How can a small protein hold a surface that mixes backbone hydrogen-bonding groups, greasy side chains and positive charges? This site on a DUF302 domain-containing protein from Pseudomonadota presents all three to a 94-residue minibinder. Every structure and binding effect described here is a model's prediction, and none is an experimental result.

Target sequence: MRNLLLAAVAATATAVHAADPSPIVTYSKKAKFEDVRDDLRLAIEGKGLVIDYQSYVNRMLERTGRDVGSARKLYVDVQAFVFCSAALSRKTMEADTANAALCPYSIAVYATAAEPDKVHVAYRRPWRPDGSGASKAALKEVEALLDRIAREAIGLRK

Starting binder, the first running best: SEIEEDLEEVLEEMEEVVEENPDFELELLEEEYEDGEEEAEETADENLDARVNYDIDDDGDIYLVTAYNGDEIYAFLFDEDGNAKVYRASRKGQ

## Design 1

Problem. Binder loop residue Tyr33 lies against target Asn3, Leu4 and Leu5, and strand residue Tyr74 against target Thr12. What do Y33F and Y74L do?

Solution. Computed binding is about level, so the start remains the running best. In a shifted pose, Phe33 meets target Arg2 and Leu6, and Leu74 meets target Val9, perhaps an even trade of nonpolar contacts.

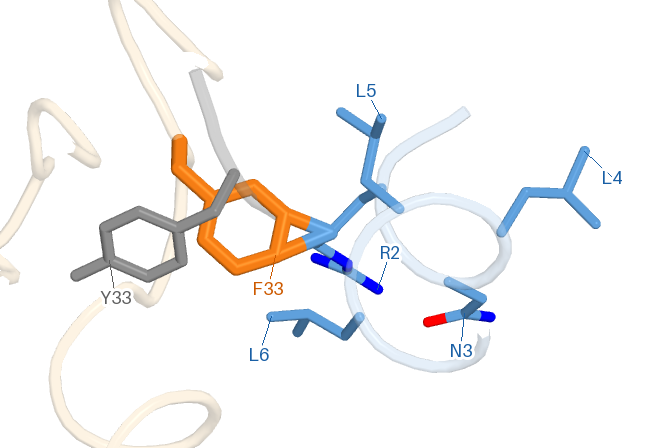
Y33F beside target Arg2 through Leu6, with the old side chain gray, the new one orange and target residues blue. Throughout, dashed lines are the polar contacts of just the one model drawn; the discussion ignores those that don't recur across predictions.

## Design 2

Problem. In a binder loop, Asn47 grazes target Ala13 and Arg125, while Asp49 grazes target Ala18, Asp20 and Pro21. How do the hydrophobic replacements N47M and D49I fare?

Solution. Predicted affinity decreases, and both are dropped. The binder repositions, with Met47 brushing target Pro21 and Ile49 touching and hydrogen-bonding to target Ser22. These contacts do not explain the loss.

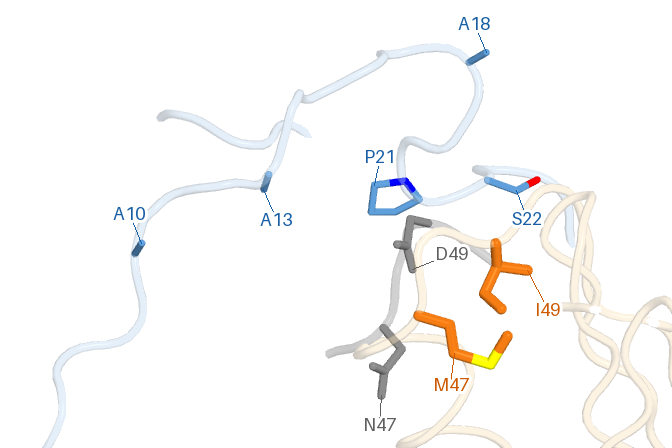
N47M and D49I with target Ala13, Ala18, Pro21 and Ser22.

## Design 3

Problem. Gly36, in the binder's second helix, scarcely reaches target Leu4, and loop residue Gly70 has no lasting contact. What follows from G36A and G70D?

Solution. The modelled interface improves, making this the running best. The pose shifts, and Asp70 rests on target Thr12 with a backbone hydrogen bond. Binder Glu13 engages target Arg2 and Asn3, and binder Val17 reaches target Leu6. Ala36 has no steady contact but may stabilize its helix.

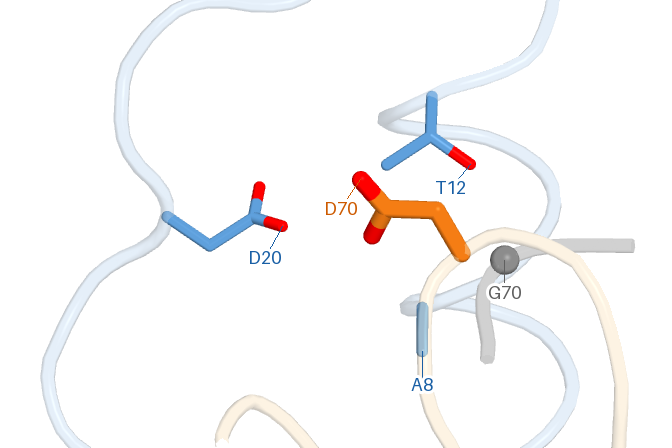
G70D near target Ala8, Thr12 and Asp20, with the old binder superimposed on the new pose.

## Design 4

Problem. On the binder's second strand, Arg51 skims target Leu4 and Ile24. Tyr54 covers target Val25 and Tyr27 while pairing its backbone with target Thr26 and Ser28. What do R51S and Y54L bring?

Solution. The pair is superior by the score and is carried forward. Ser51 hydrogen-bonds to the backbone of target Ile24, while Leu54 keeps the pairing and the Tyr27 contact. The preceding binder loop now engages target Arg125 and Trp127. Small serine may let it settle closer, though neither replacement is tested alone.

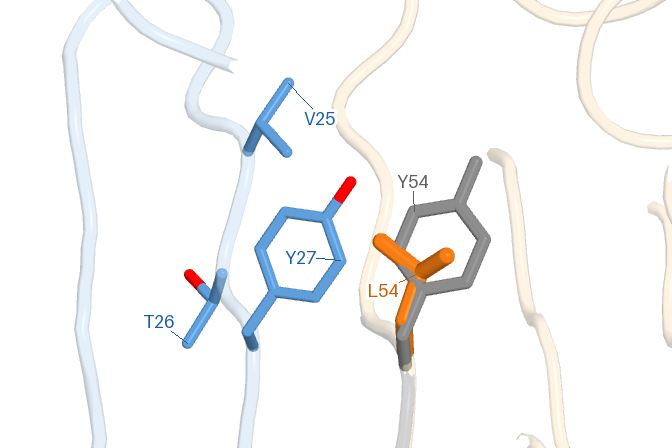
Y54L with target Val25, Thr26 and Tyr27.

## Design 5

Problem. Asp6, in the binder's first helix, lightly contacts target Lys118, and loop residue Asp49 leans on target Trp127. What happens with D6E and D49Y?

Solution. The predicted loss is large, and neither is kept. No reliable pose emerges. Tyrosine may crowd the loop, but the longer glutamate could also contribute.

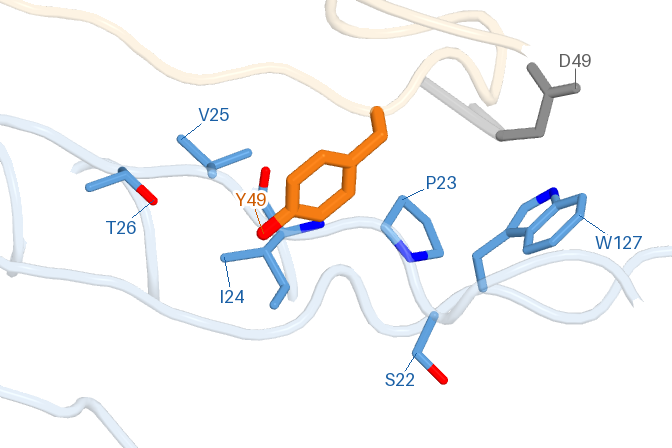
D49Y superimposed on the earlier pose, near target Ser22 through Thr26 and Trp127.

## Design 6

Problem. Binder Ala36 sits in a helix without steady target contact. Does the reversal A36G matter?

Solution. Computed binding goes down, so alanine stays. Gly36 also lacks a partner, but the pose moves, separating binder Glu2 from target Lys30 and binder Glu13 from target Asn3. This lone replacement supports an indirect role for alanine, probably because it favors a helix more than flexible glycine does.

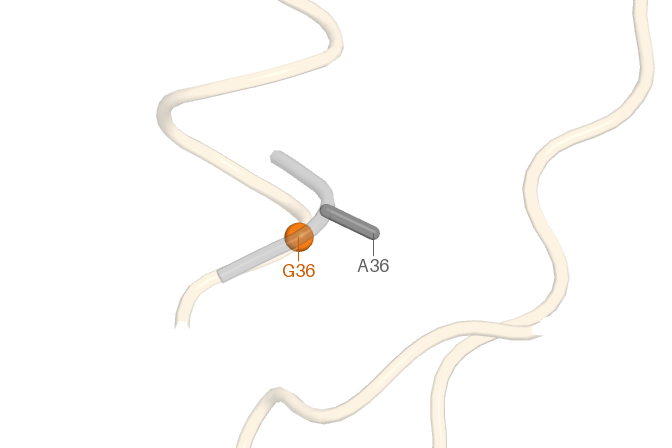
A36G, with no target residue near enough to draw.

## Design 7

Problem. Phe24, on the binder's first strand, touches target Val9. Binder Leu54 pairs with the target strand and contacts its Tyr27. How do F24W and L54Y compare?

Solution. Predicted affinity increases, and both enter the running best. Trp24 meets target Ala13, Tyr54 again spans target Val25 and Tyr27, and binder Asp6 gains a salt bridge to target Lys118. The larger rings plausibly bury more nonpolar surface, but the credit cannot be divided.

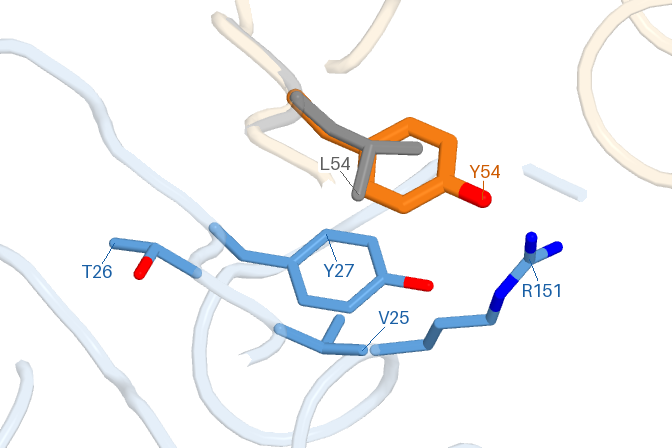
L54Y with target Val25, Thr26, Tyr27 and Arg151.

## Design 8

Problem. Binder loop residue Leu48 rests against target Trp127. What does L48P do?

Solution. It gives a predicted gain and joins the running best. Pro48 keeps the tryptophan contact, while the binder's first helix rearranges its contacts, adding some with target Arg2, Leu5 and Leu6 and losing others. Proline sits well against aromatic rings and restricts the backbone, so it may hold the loop in a suitable shape.

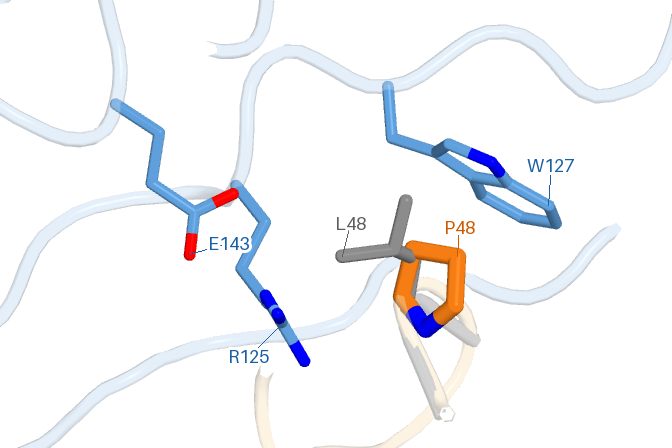
L48P with target Arg125, Trp127 and Glu143.

## Design 9

Problem. Binder loop residue Asn47 makes a backbone hydrogen bond to target Arg125. What is the effect of N47I?

Solution. Computed binding hardly moves, and the running best stands. Ile47 makes the same bond, which is reasonable for an interaction that uses the main chain.

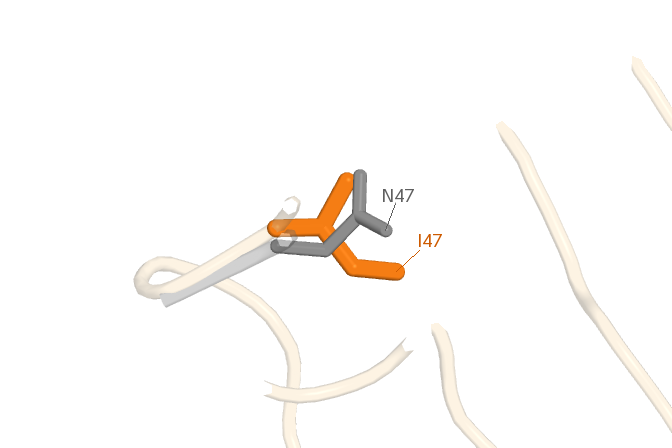
N47I, with no target residue within drawing range.

## Design 10

Problem. Val10, in the binder's first helix, only just reaches target Leu5. What comes of the longer side chain in V10M?

Solution. Predicted affinity is essentially unchanged, so valine remains. Met10 contacts target Arg2 and Leu6, but binder Glu16 and Val17 lose contacts with the target helix. The additions and losses may cancel.

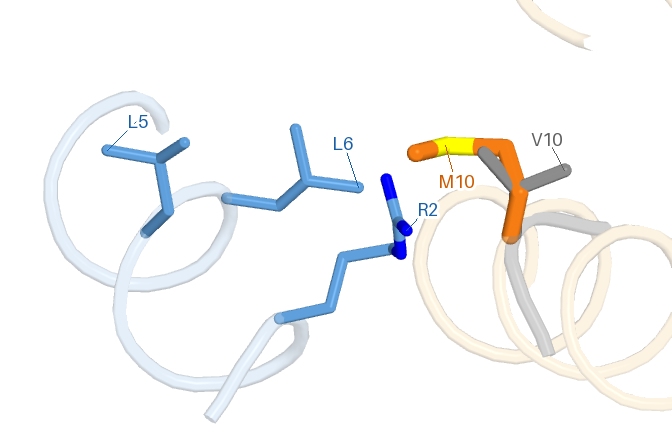
V10M with target Arg2, Leu5 and Leu6.

## Design 11

Problem. On the binder's second strand, Ser51 bonds to the backbone of target Ile24. Ile56 pairs with target Ser28 and nestles against target Lys29 and Ile154. How do S51Y and I56E fare?

Solution. The modelled interface deteriorates sharply, with no dependable pose, and both are discarded. Placing a charge beside nonpolar Ile154 could be costly, as could fitting a ring into serine's space.

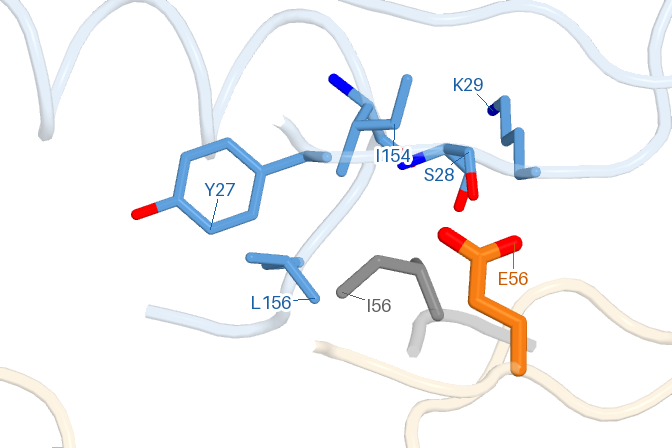
I56E with target Tyr27, Ser28, Lys29, Ile154 and Leu156.

## Design 12

Problem. Binder strand residue Asn53 has glancing contact with target Met1, Leu4 and Thr26, while Ile56 adjoins target Ser28, Lys29 and Ile154. What do N53I and I56H yield?

Solution. This design is far inferior by the score and is set aside. It cannot be placed with confidence. Histidine's polar ring may suit the isoleucine site poorly, although N53I cannot be excluded as a cause.

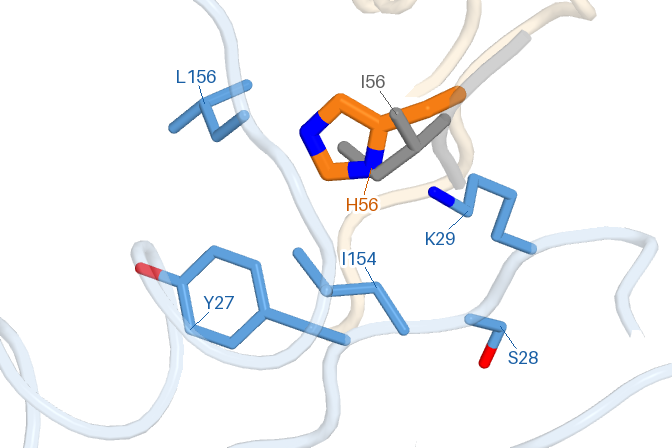
I56H overlaid on the earlier pose, beside target Ser28, Lys29 and Ile154.

## Design 13

Problem. Binder strand residue Tyr54 covers target Val25 and Tyr27, and loop residue Gly60 bonds backbone to backbone with target Arg157. What follows from Y54V and G60W?

Solution. Computed binding goes down steeply, leaving no trustworthy pose, and neither is retained. Valine offers less surface than tyrosine or leucine, and tryptophan may resist a loop shape that glycine allows. Either could be responsible.

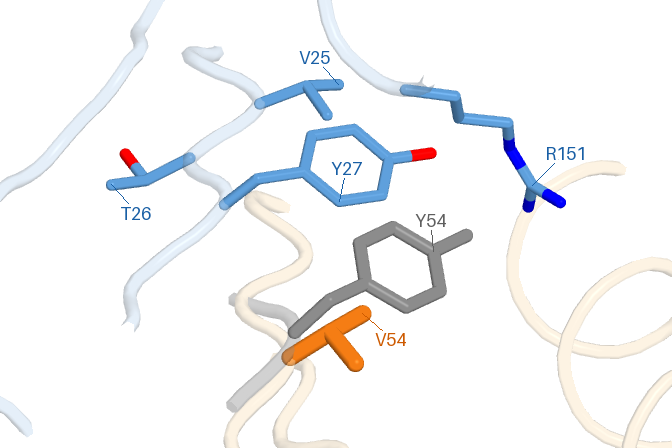
Y54V placed on the earlier pose, with target Val25, Thr26, Tyr27 and Arg151.

## Design 14

Problem. Glu13, in the binder's first helix, hydrogen-bonds to the backbone of target Arg2 and Asn3 and touches target Arg2 and Leu5. What does E13I change?

Solution. The score is about even, and glutamate stays. Ile13 gives up the hydrogen bonds and lies against target Leu6 as nearby contacts reshuffle. This part of the target seems to accept several arrangements.

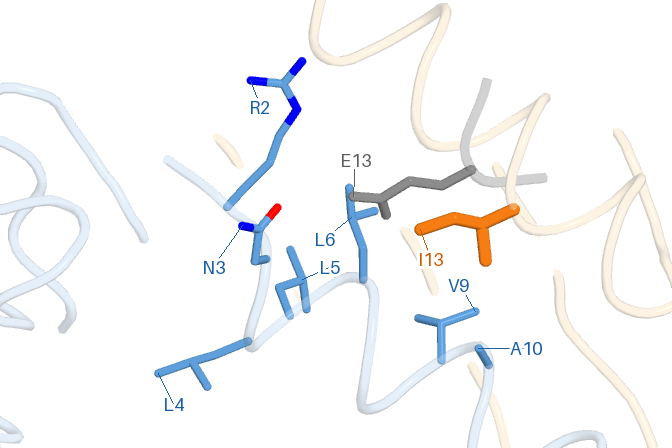
E13I with target Arg2 through Leu6, Val9 and Ala10.

## Design 15

Problem. Binder helix residue Val17 contacts target Leu5, Leu6 and Val9, and strand residue Ile56 contacts target Ser28, Lys29 and Ile154. How do V17L and I56V perform?

Solution. There is no clear predicted gain or loss, so the running best holds. Leu17 merely brushes target Leu6. Val56 preserves the backbone pairing and meets target Lys29 and Leu156, suggesting that another branched aliphatic side chain fits here.

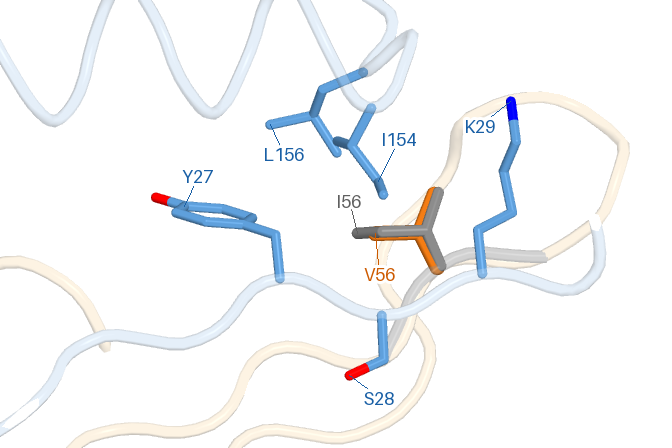
I56V with target Ser28, Lys29, Ile154 and Leu156.

## Design 16

Problem. Binder loop residue Ala50 makes a backbone hydrogen bond to target Arg125, and strand residue Asn53 skims target Met1, Leu4 and Thr26. What results from A50M and N53D?

Solution. Predicted affinity stays roughly the same, and neither is adopted. Met50 keeps the backbone bond, and binder Asp53 and Asp55 form salt bridges with target Arg2. The cost of stripping water from these charges, or the contacts lost by binder Glu13 and Val17, may offset them.

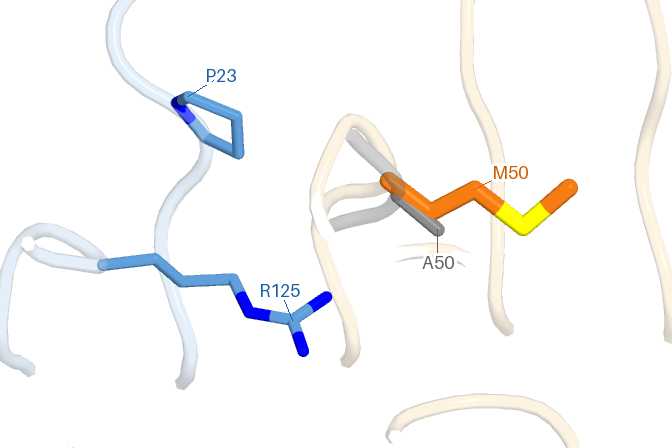
A50M with target Pro23 and Arg125.

## Design 17

Problem. Binder strand residue Ile56 sits among target Ser28, Lys29 and Ile154, while loop residue Asp70 holds target Thr12. What do I56W and D70Q do?

Solution. Predicted affinity decreases greatly, and both are rejected. With no credible pose, the cause is uncertain. Tryptophan may be too bulky for a site that accepts isoleucine or valine, and D70Q may disturb the Thr12 contact.

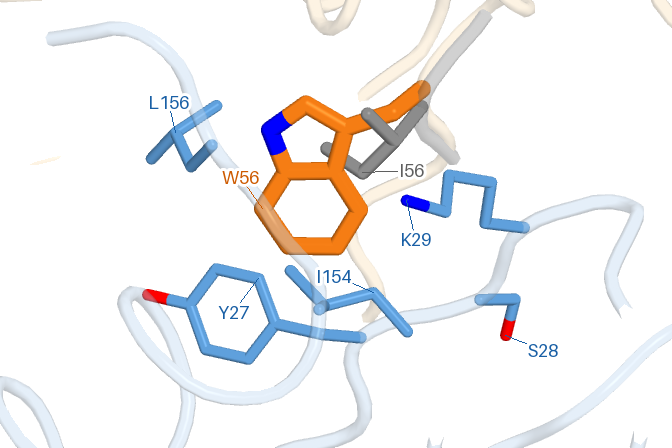
I56W mapped onto the earlier pose, near target Tyr27, Lys29, Ile154 and Leu156.

## What this target wants

Design 8 is the best overall, far superior to the start by the score. It carries F24W, G36A, L48P, R51S and G70D, with tyrosine restored at position 54.

Final sequence: SEIEEDLEEVLEEMEEVVEENPDWELELLEEEYEDAEEEAEETADENPDASVNYDIDDDGDIYLVTAYNDDEIYAFLFDEDGNAKVYRASRKGQ

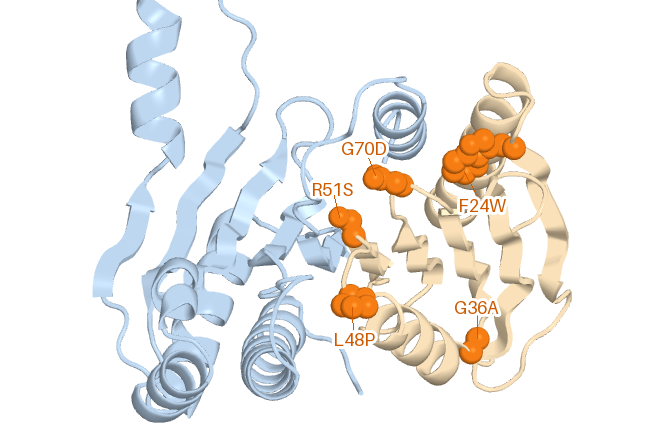
The whole final complex, with the target pale blue, the binder pale orange and side chains that differ from the start as orange spheres.

The predictions favor a binder strand whose Val52, Tyr54 and Ile56 pair with the backbone of target Ile24, Thr26 and Ser28. Along it, they favor small, polar serine at 51, a sizeable hydrophobic side chain at 54 against target Tyr27, and isoleucine or valine at 56. In the neighboring loops, binder Pro48 meets target Trp127, backbone groups hold target Arg125, and binder Gly60 and Asp61 hold target Arg157.

Around this core, binder Val17, Trp24, Tyr68 and Ile73 cover the target's hydrophobic N-terminal helix, with binder Asp70 at its Thr12. Acidic binder residues answer target Arg2, Lys30, Lys118 and Arg151, although extra salt bridges to Arg2 come with no clear predicted gain.

The predictions argue against glycine at helical binder position 36, even without target contact. They also caution against charged or aromatic residues at 56, large hydrophobic residues at 49, bulky rings at 51 or 60, and valine at 54, though these warnings all rest on paired replacements.